# Covering a Greasy Helical Face: A Nanobody on Mlr0862

The target, the Mlr0862 protein from an unclassified Aureimonas, offers the binder a mostly helical surface. Greasy side chains fill its middle, charged residues dot its rim, and a stretch of loop near the start of the chain runs along one edge. The binder is a nanobody, which reaches this surface with its three CDR loops and part of its framework.

Target sequence: MVKKGFETDATIDDQATSLAIEGLSFVASDTVLFNRFLRLTGLELENLRDAAGEPAFLAGVLDFIIGDETTLEEFAAHAGVRPQDVAAARRAFGTDYAESFS

Starting design: QVQLQESGGGLVQAGGSLRLSCAASGGISNINIMGWFRQAPGKEREFVAASISDIDITYYADSVRGRFTISRDNAKNTVYLEMNSLKPEDTAVYYCAAITIDRRLLLLGEPSKFWGQGTQVTVSS

Co-folded model of the target and the binder:
Amino acid sequence: MVKKGFETDATIDDQATSLAIEGLSFVASDTVLFNRFLRLTGLELENLRDAAGEPAFLAGVLDFIIGDETTLEEFAAHAGVRPQDVAAARRAFGTDYAESFS
Amino acid sequence: QVQLQESGGGLVQAGGSLRLSCAASGGISNINIMGWFRQAPGKEREFVAASISDIDITYYADSVRGRFTISRDNAKNTVYLEMNSLKPEDTAVYYCAAITIDRRLLLLGEPSKFWGQGTQVTVSS
Repeated sequence: MVKKGFETDATIDDQATSLAIEGLSFVASDTVLFNRFLRLTGLELENLRDAAGEPAFLAGVLDFIIGDETTLEEFAAHAGVRPQDVAAARRAFGTDYAESFS
Repeated sequence: QVQLQESGGGLVQAGGSLRLSCAASGGISNINIMGWFRQAPGKEREFVAASISDIDITYYADSVRGRFTISRDNAKNTVYLEMNSLKPEDTAVYYCAAITIDRRLLLLGEPSKFWGQGTQVTVSS
């Protein structure tokens, strides 16, 4: 039996948060990757700082990295982790963002 | 290699303030992320705050948001943590961290993450 409690915002693993922040810097350090990230997420430079404050933003950064095999492998090597560790970090953000929409 | 020197730790009463600083020195000219982590006895190191220079964005752990402020002086390669409204739960060794992103260093197997030695912050009731 799974005991259901009301999910509250922002139960994010600190290690997952740290890895996602590193991922953002990794993407931002490459102009081509960063422009693609902005296009795919629909973000604009004008509102980037406000968007960056949301947990969904960091989850989106990890999704972007995971969605391209070459980017994922390069990031994982840079961060000193395995690609599956990046996937685990993404799961630590959970699906609360998607559930709040529905 | 990058060397990090923290200062500003100490003993303070609950509700008080401290300012930590961390100066980076060494041969690396670009440091993409500077930030702070902390470790209480018997616990894993946890994220506190980070500053990303590429896009000038800061992040804070939820437990410190609104009480701590990270700032950065890029000309001095120095990061600061202003800690206000301190609580006993903030007691920990605070570590400065620096991350550089350089694919050349990665190919050479050189470190891309650097840690300071830590500075003790103790908040008494």

Residues are numbered sequentially along each chain shown, so the nanobody numbers do not follow an antibody scheme.

In the starting model, the binder's CDR2 lies over the greasy middle: Ile55 reaches the target's Leu24, Ala28 and Phe34, while Asp56 forms a salt bridge with the target's Arg49. CDR1 and CDR3 cover the neighboring helix around the target's Glu22, Ser25 and His78.

All structures here are computed, and so are all effects, which come from comparing how favorably a prediction model rates each interface; nothing has been measured.

## The end of CDR3 and the Tyr59 contact

The first substitution is K113E, at the end of the binder's CDR3. It is predicted to be strongly deleterious, so the starting design remains the working design. Lys113 forms a salt bridge with the target's Glu22, and its side chain hydrogen-bonds to the backbone of the target's Ala79. The model finds no reliable placement for the variant. Glutamate would bring a negative charge towards Glu22, and repulsion is a likely reason for the loss.

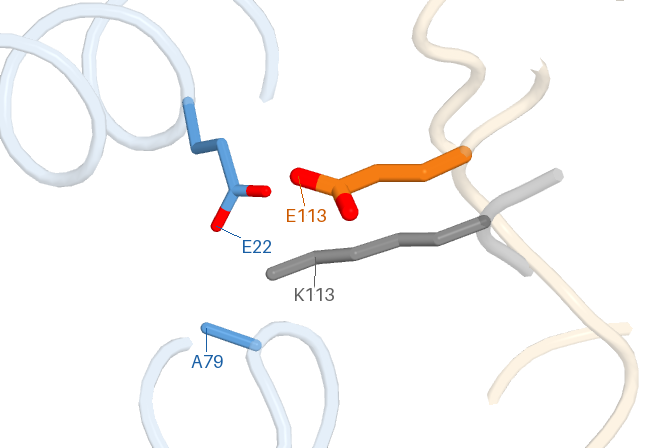
Close-up of K113E with the target's Glu22 and Ala79; the old side chain is gray, the new one orange and the target's residues blue. These views use one predicted model apiece and draw its polar contacts as dashes; the text goes by what most predictions agree on, which may be fewer bonds.

Next comes Y59K, in the binder's CDR2. Predicted affinity decreases greatly, and the substitution is dropped. Tyr59 sits against the target's Ile21, Leu24, Ala52 and Leu58, and its side chain hydrogen-bonds to the backbone of Ala52. With lysine, the modelled pose is too uncertain to read new contacts. A charged side chain probably suits these greasy neighbors poorly.

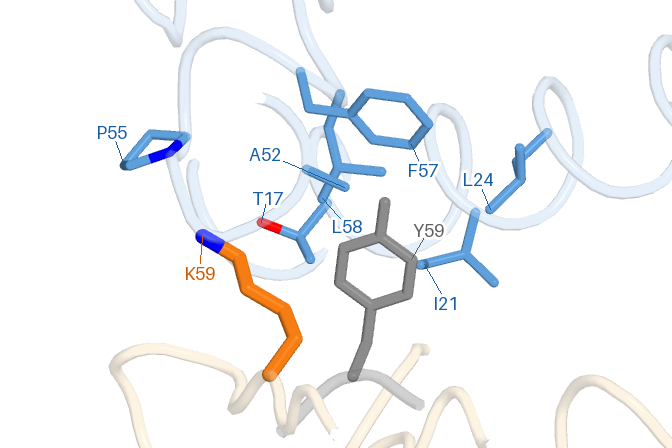
Close-up of Y59K with the target's Thr17, Ile21, Leu24, Ala52, Pro55, Phe57 and Leu58.

L106Q returns to CDR3. It is predicted to be neutral, and the working design stays unchanged. Leu106 touches the target's Ala77 and His78; Gln106 keeps only His78. Elsewhere, the binder's Tyr59 loses its hydrogen bond to the backbone of the target's Ala52. The retained contact with His78 may help explain why a polar side chain is tolerated here.

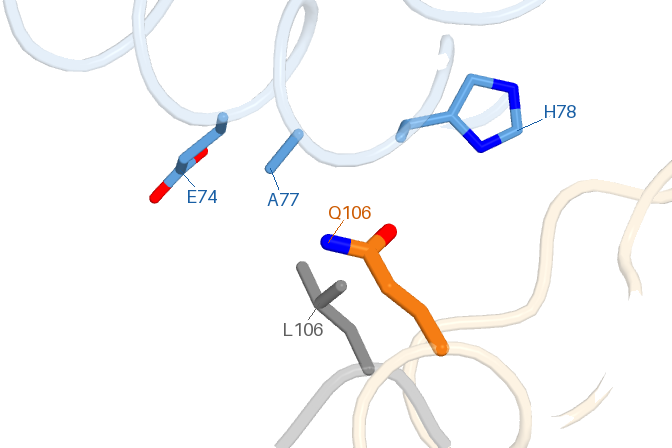
Close-up of L106Q with the target's Glu74, Ala77 and His78.

## CDR1 and the center of CDR2

I33L changes the binder's CDR1. This design is predicted to bind more tightly than the working design and replaces it. Both side chains contact the target's Ile21, Glu22 and Ser25. Elsewhere, the binder's Asp54 gains a contact with the target's Ala28, while its Phe47 loses Asp14 and Thr17. Leucine and isoleucine are equally greasy and equal in size, differing only in shape, and these contacts do not explain the gain.

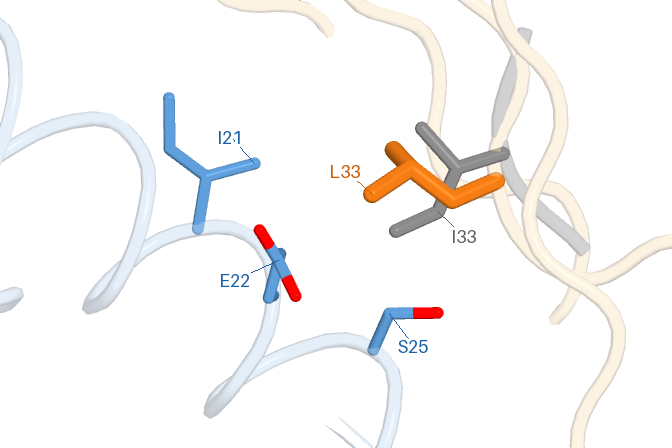
Close-up of I33L with the target's Ile21, Glu22 and Ser25.

Y59W tests a different aromatic side chain in CDR2. It is predicted to bind much worse, and Tyr59 stays. Tyrosine contacts the target's Ile21, Leu24, Ala52 and Leu58 and hydrogen-bonds to the backbone of Ala52. No trustworthy pose emerges for tryptophan, so its contacts are unknown. Its larger size may be hard to accommodate.

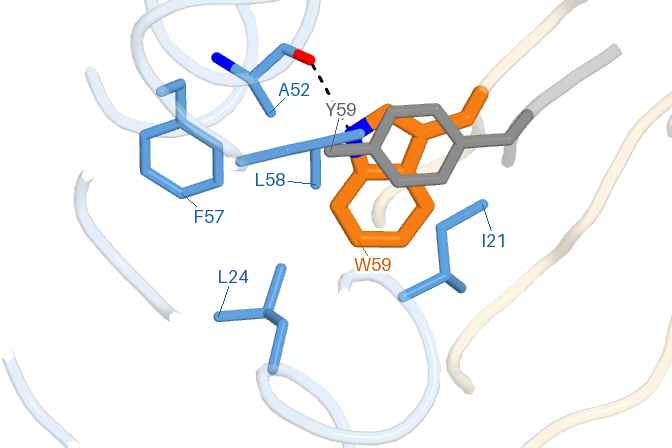
Close-up of Y59W with the target's Ile21, Leu24, Ala52, Phe57 and Leu58.

I55T alters the center of CDR2. The substitution is predicted to impair binding severely, and it is not kept. In the working design, Ile55 nestles among the target's Leu24, Ala28, Phe34 and Leu48. The threonine variant has no dependable modelled placement. Threonine is more polar than isoleucine, which probably makes it a poorer partner for this greasy group.

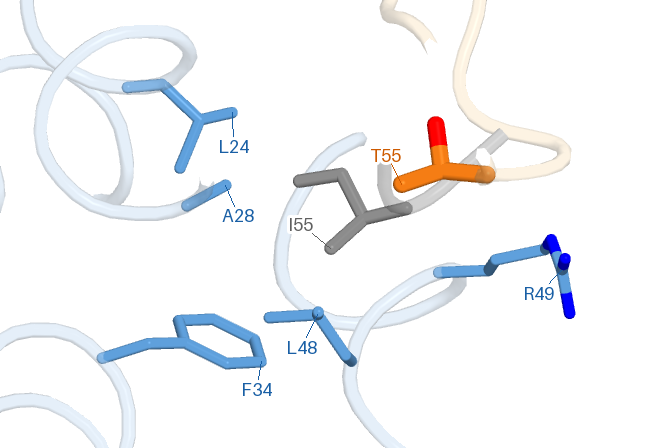
Close-up of I55T, with the variant laid onto the earlier design's pose, and the target's Leu24, Ala28, Phe34, Leu48 and Arg49.

## Lys113 again, CDR1 and the start of CDR3

K113Y swaps the lysine at the end of CDR3 for an aromatic residue. Predicted affinity falls sharply, leaving the working design as it was. Here the model does show new contacts: Tyr113 touches the target's Lys4, Gly5 and Ala79, and hydrogen-bonds to Glu22 and to the backbone of His78. The binder's Ser112, however, loses its own hydrogen bond to that backbone. More contacts do not mean a better design, and losing the positive charge that pairs with Glu22 is a plausible cause.

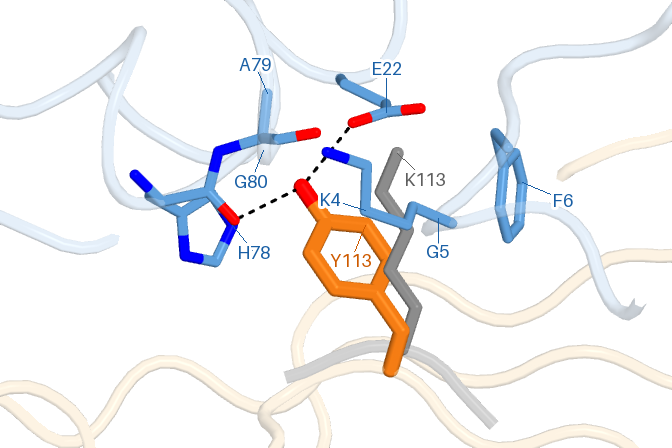
Close-up of K113Y with the target's Lys4, Gly5, Phe6, Glu22, His78, Ala79 and Gly80.

L33R puts a positive charge in CDR1. It is predicted to be highly deleterious, and Leu33 remains. Leu33 lies against the target's Ile21, Glu22 and Ser25. Although Glu22 is a possible partner for arginine, the model settles on no convincing pose. A long, charged side chain may simply be unsuited to a place that leucine fills.

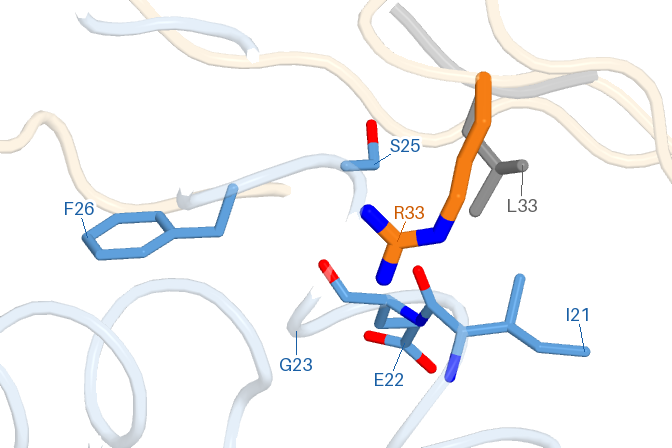
Close-up of L33R, with the variant laid onto the earlier design's pose, and the target's Ile21, Glu22, Gly23, Ser25 and Phe26.

I99V trims a greasy side chain near the start of CDR3. The substitution is predicted to improve binding, and it joins I33L in the working design. Ile99 contacts the target's Glu22, whereas the smaller Val99 has only a marginal contact with it. A weaker contact does not account for a better prediction, so the cause stays open.

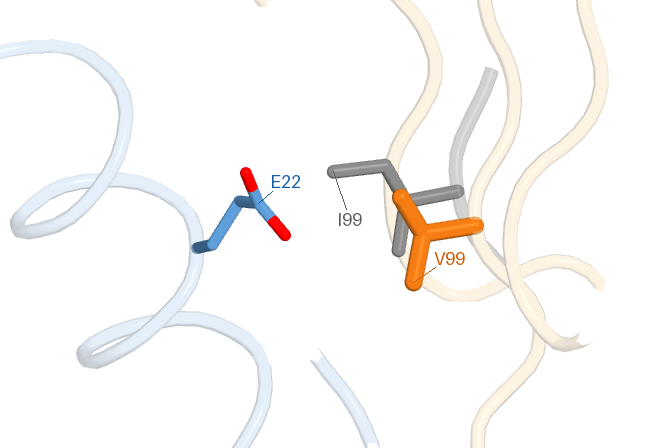
Close-up of I99V with the target's Glu22.

## Along CDR2, with a return to CDR1

I55W places a bulky aromatic in the center of CDR2. It is predicted to bind far more weakly, so Ile55 is retained. Trp55 keeps the target's Phe34 and Leu48 and adds Leu45, but gives up Leu24 and Ala28. The hydrogen bond from its backbone to Arg49 persists, while the one from the backbone of the binder's Asp56 to Arg49 disappears. Also, the binder's Ala50 gains a contact with Ile21. Tryptophan is probably too large for the space isoleucine occupies.

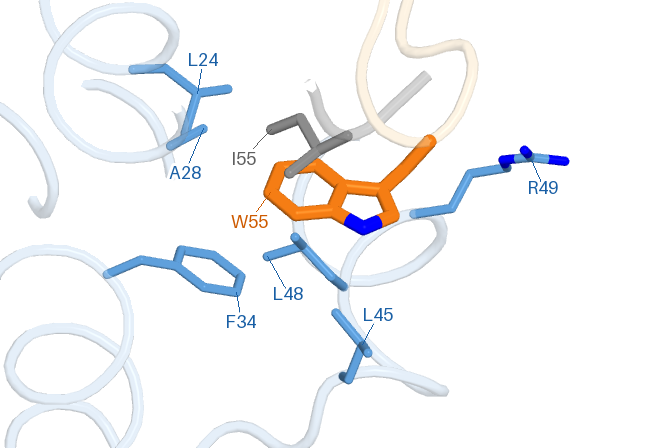
Close-up of I55W with the target's Leu24, Ala28, Phe34, Leu45, Leu48 and Arg49.

T58E introduces a negative charge further along CDR2. Predicted affinity is essentially unchanged, and the substitution is not adopted. Thr58 has a side-chain hydrogen bond to the backbone of the target's Gly5 and a backbone-to-backbone one with Phe6. Glu58 shows neither, forming a salt bridge with the target's Arg49 instead. The new charge pair may offset what is lost.

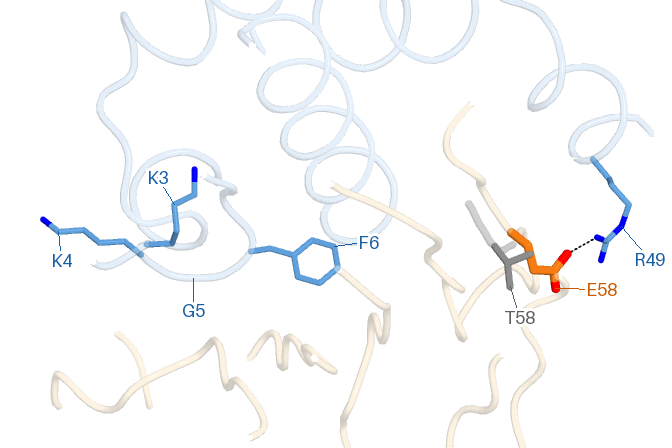
Close-up of T58E with the target's Lys3, Lys4, Gly5, Phe6 and Arg49.

L33H revisits CDR1. This design is predicted to bind much worse, and the working design holds. His33 still touches the target's Ile21 and Ser25 but loses Glu22. Histidine is more polar than leucine, which may count against it here.

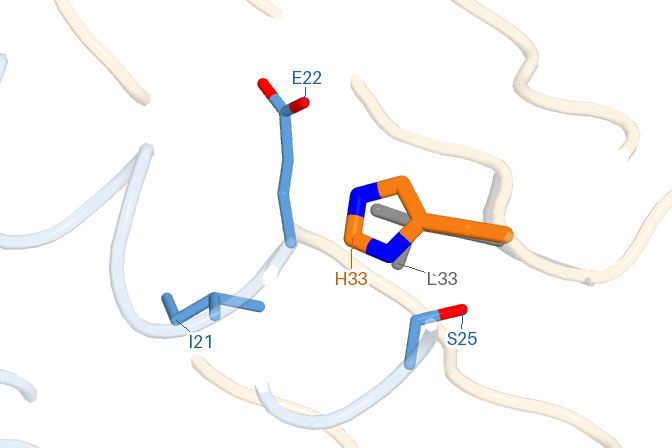
Close-up of L33H with the target's Ile21, Glu22 and Ser25.

Y59L replaces the CDR2 tyrosine with a greasy but non-aromatic residue. It is predicted to impair binding greatly and is set aside. Tyr59 now contacts the target's Phe6, Thr8, Ile21, Leu24 and Leu58, and hydrogen-bonds to the backbone of Ala52. Leu59 touches only Leu24 and Ala52. Nearby, the binder's Ile55 loses Leu48 and its Ile57 loses Ala52. Leucine is smaller and lacks both ring and hydroxyl, so it likely cannot replace the tyrosine's contacts.

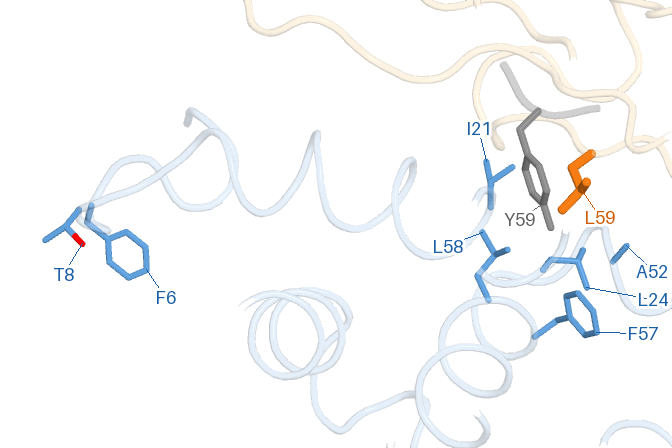
Close-up of Y59L with the target's Phe6, Thr8, Ile21, Leu24, Ala52, Phe57 and Leu58.

## The middle of CDR3, CDR1 and the CDR2 edge

I101F enlarges a greasy side chain in CDR3. Predicted affinity increases, and the substitution enters the working design. Both residues contact the target's Ser25, Phe26, Ser29 and His78, and the binder's Ser112 gains a contact with His78. The larger, aromatic phenylalanine may cover the same neighbors more fully.

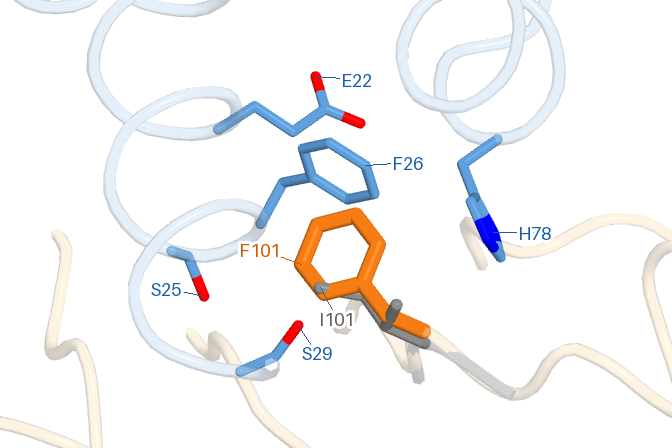
Close-up of I101F with the target's Glu22, Ser25, Phe26, Ser29 and His78.

L33Y tries an aromatic in CDR1. It is predicted to be neutral, and Leu33 stays in place. Leu33 now contacts the target's Glu22 and Ser25; Tyr33 touches both and Ile21 as well, while the binder's Ile57 loses Ala52. Tyrosine's largely greasy ring may explain why it is tolerated where arginine and histidine are not.

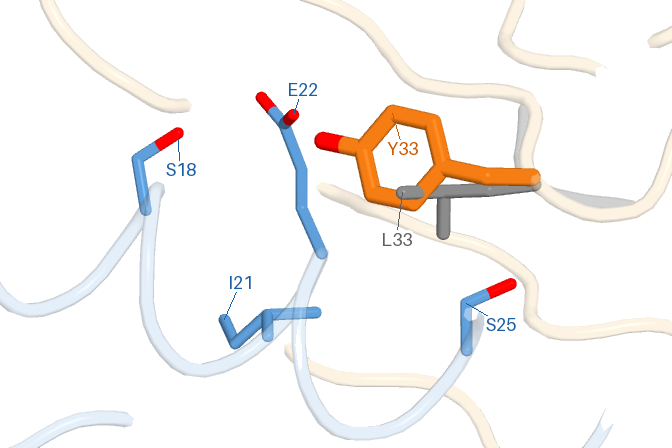
Close-up of L33Y with the target's Ser18, Ile21, Glu22 and Ser25.

T58S makes a small change at the edge of CDR2. The prediction barely moves, and Thr58 is kept. Threonine pairs backbone to backbone with the target's Phe6; serine does so with both Lys4 and Phe6. Serine is also small and carries a hydroxyl, so little change is unsurprising.

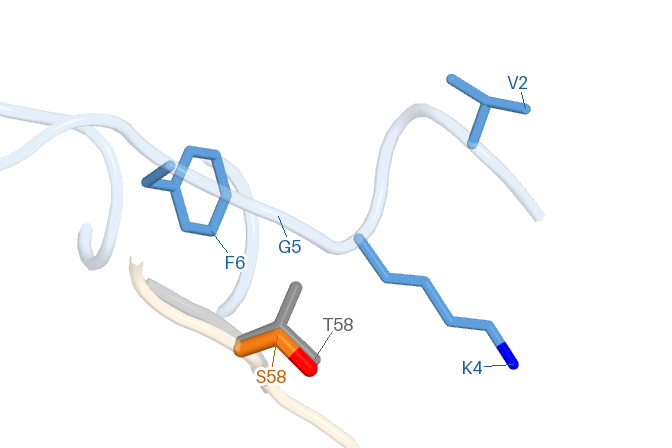
Close-up of T58S with the target's Val2, Lys4, Gly5 and Phe6.

The best design overall therefore carries I33L, I99V and I101F. Its predicted affinity is far higher than that of the starting design, and its modelled interface is confident.

Final design: QVQLQESGGGLVQAGGSLRLSCAASGGISNINLMGWFRQAPGKEREFVAASISDIDITYYADSVRGRFTISRDNAKNTVYLEMNSLKPEDTAVYYCAAVTFDRRLLLLGEPSKFWGQGTQVTVSS

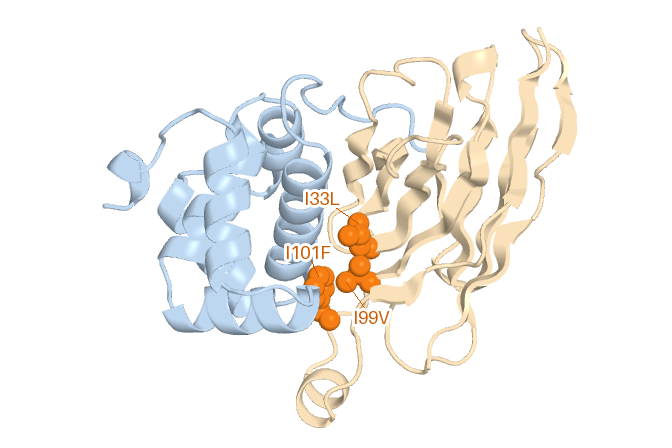
The whole final complex, with the target pale blue, the binder pale orange and the side chains that differ from the start shown as orange spheres.

## What this target wants from a binder

The predictions favor a snug, greasy center ringed by well-matched charges. At position 55, they favor isoleucine among the target's Leu24, Ala28, Phe34 and Leu48; both a more polar threonine and a bulkier tryptophan are strongly disfavored. At position 59, they favor tyrosine over lysine, tryptophan and leucine. Its hydrogen bond to Ala52 may not be decisive alone, since L106Q loses it in the model without a predicted penalty.

Near the target's Glu22, the predictions favor lysine at position 113 and warn against reversing or removing its charge. At position 33, they favor leucine, rate tyrosine about equally, and disfavor arginine and histidine. Phenylalanine is preferred to isoleucine at position 101, beside Phe26 and His78. Valine is preferred at position 99, for reasons the contacts do not reveal.

Positions 58 and 106 appear more forgiving of the changes tried. The salt bridges from the binder's Asp56 to Arg49 and from its Arg103 to Glu74 look sensible to preserve, though neither binder residue was varied. Across the surface, the predictions advise against putting charge into the greasy center, and against judging a substitution by its number of contacts.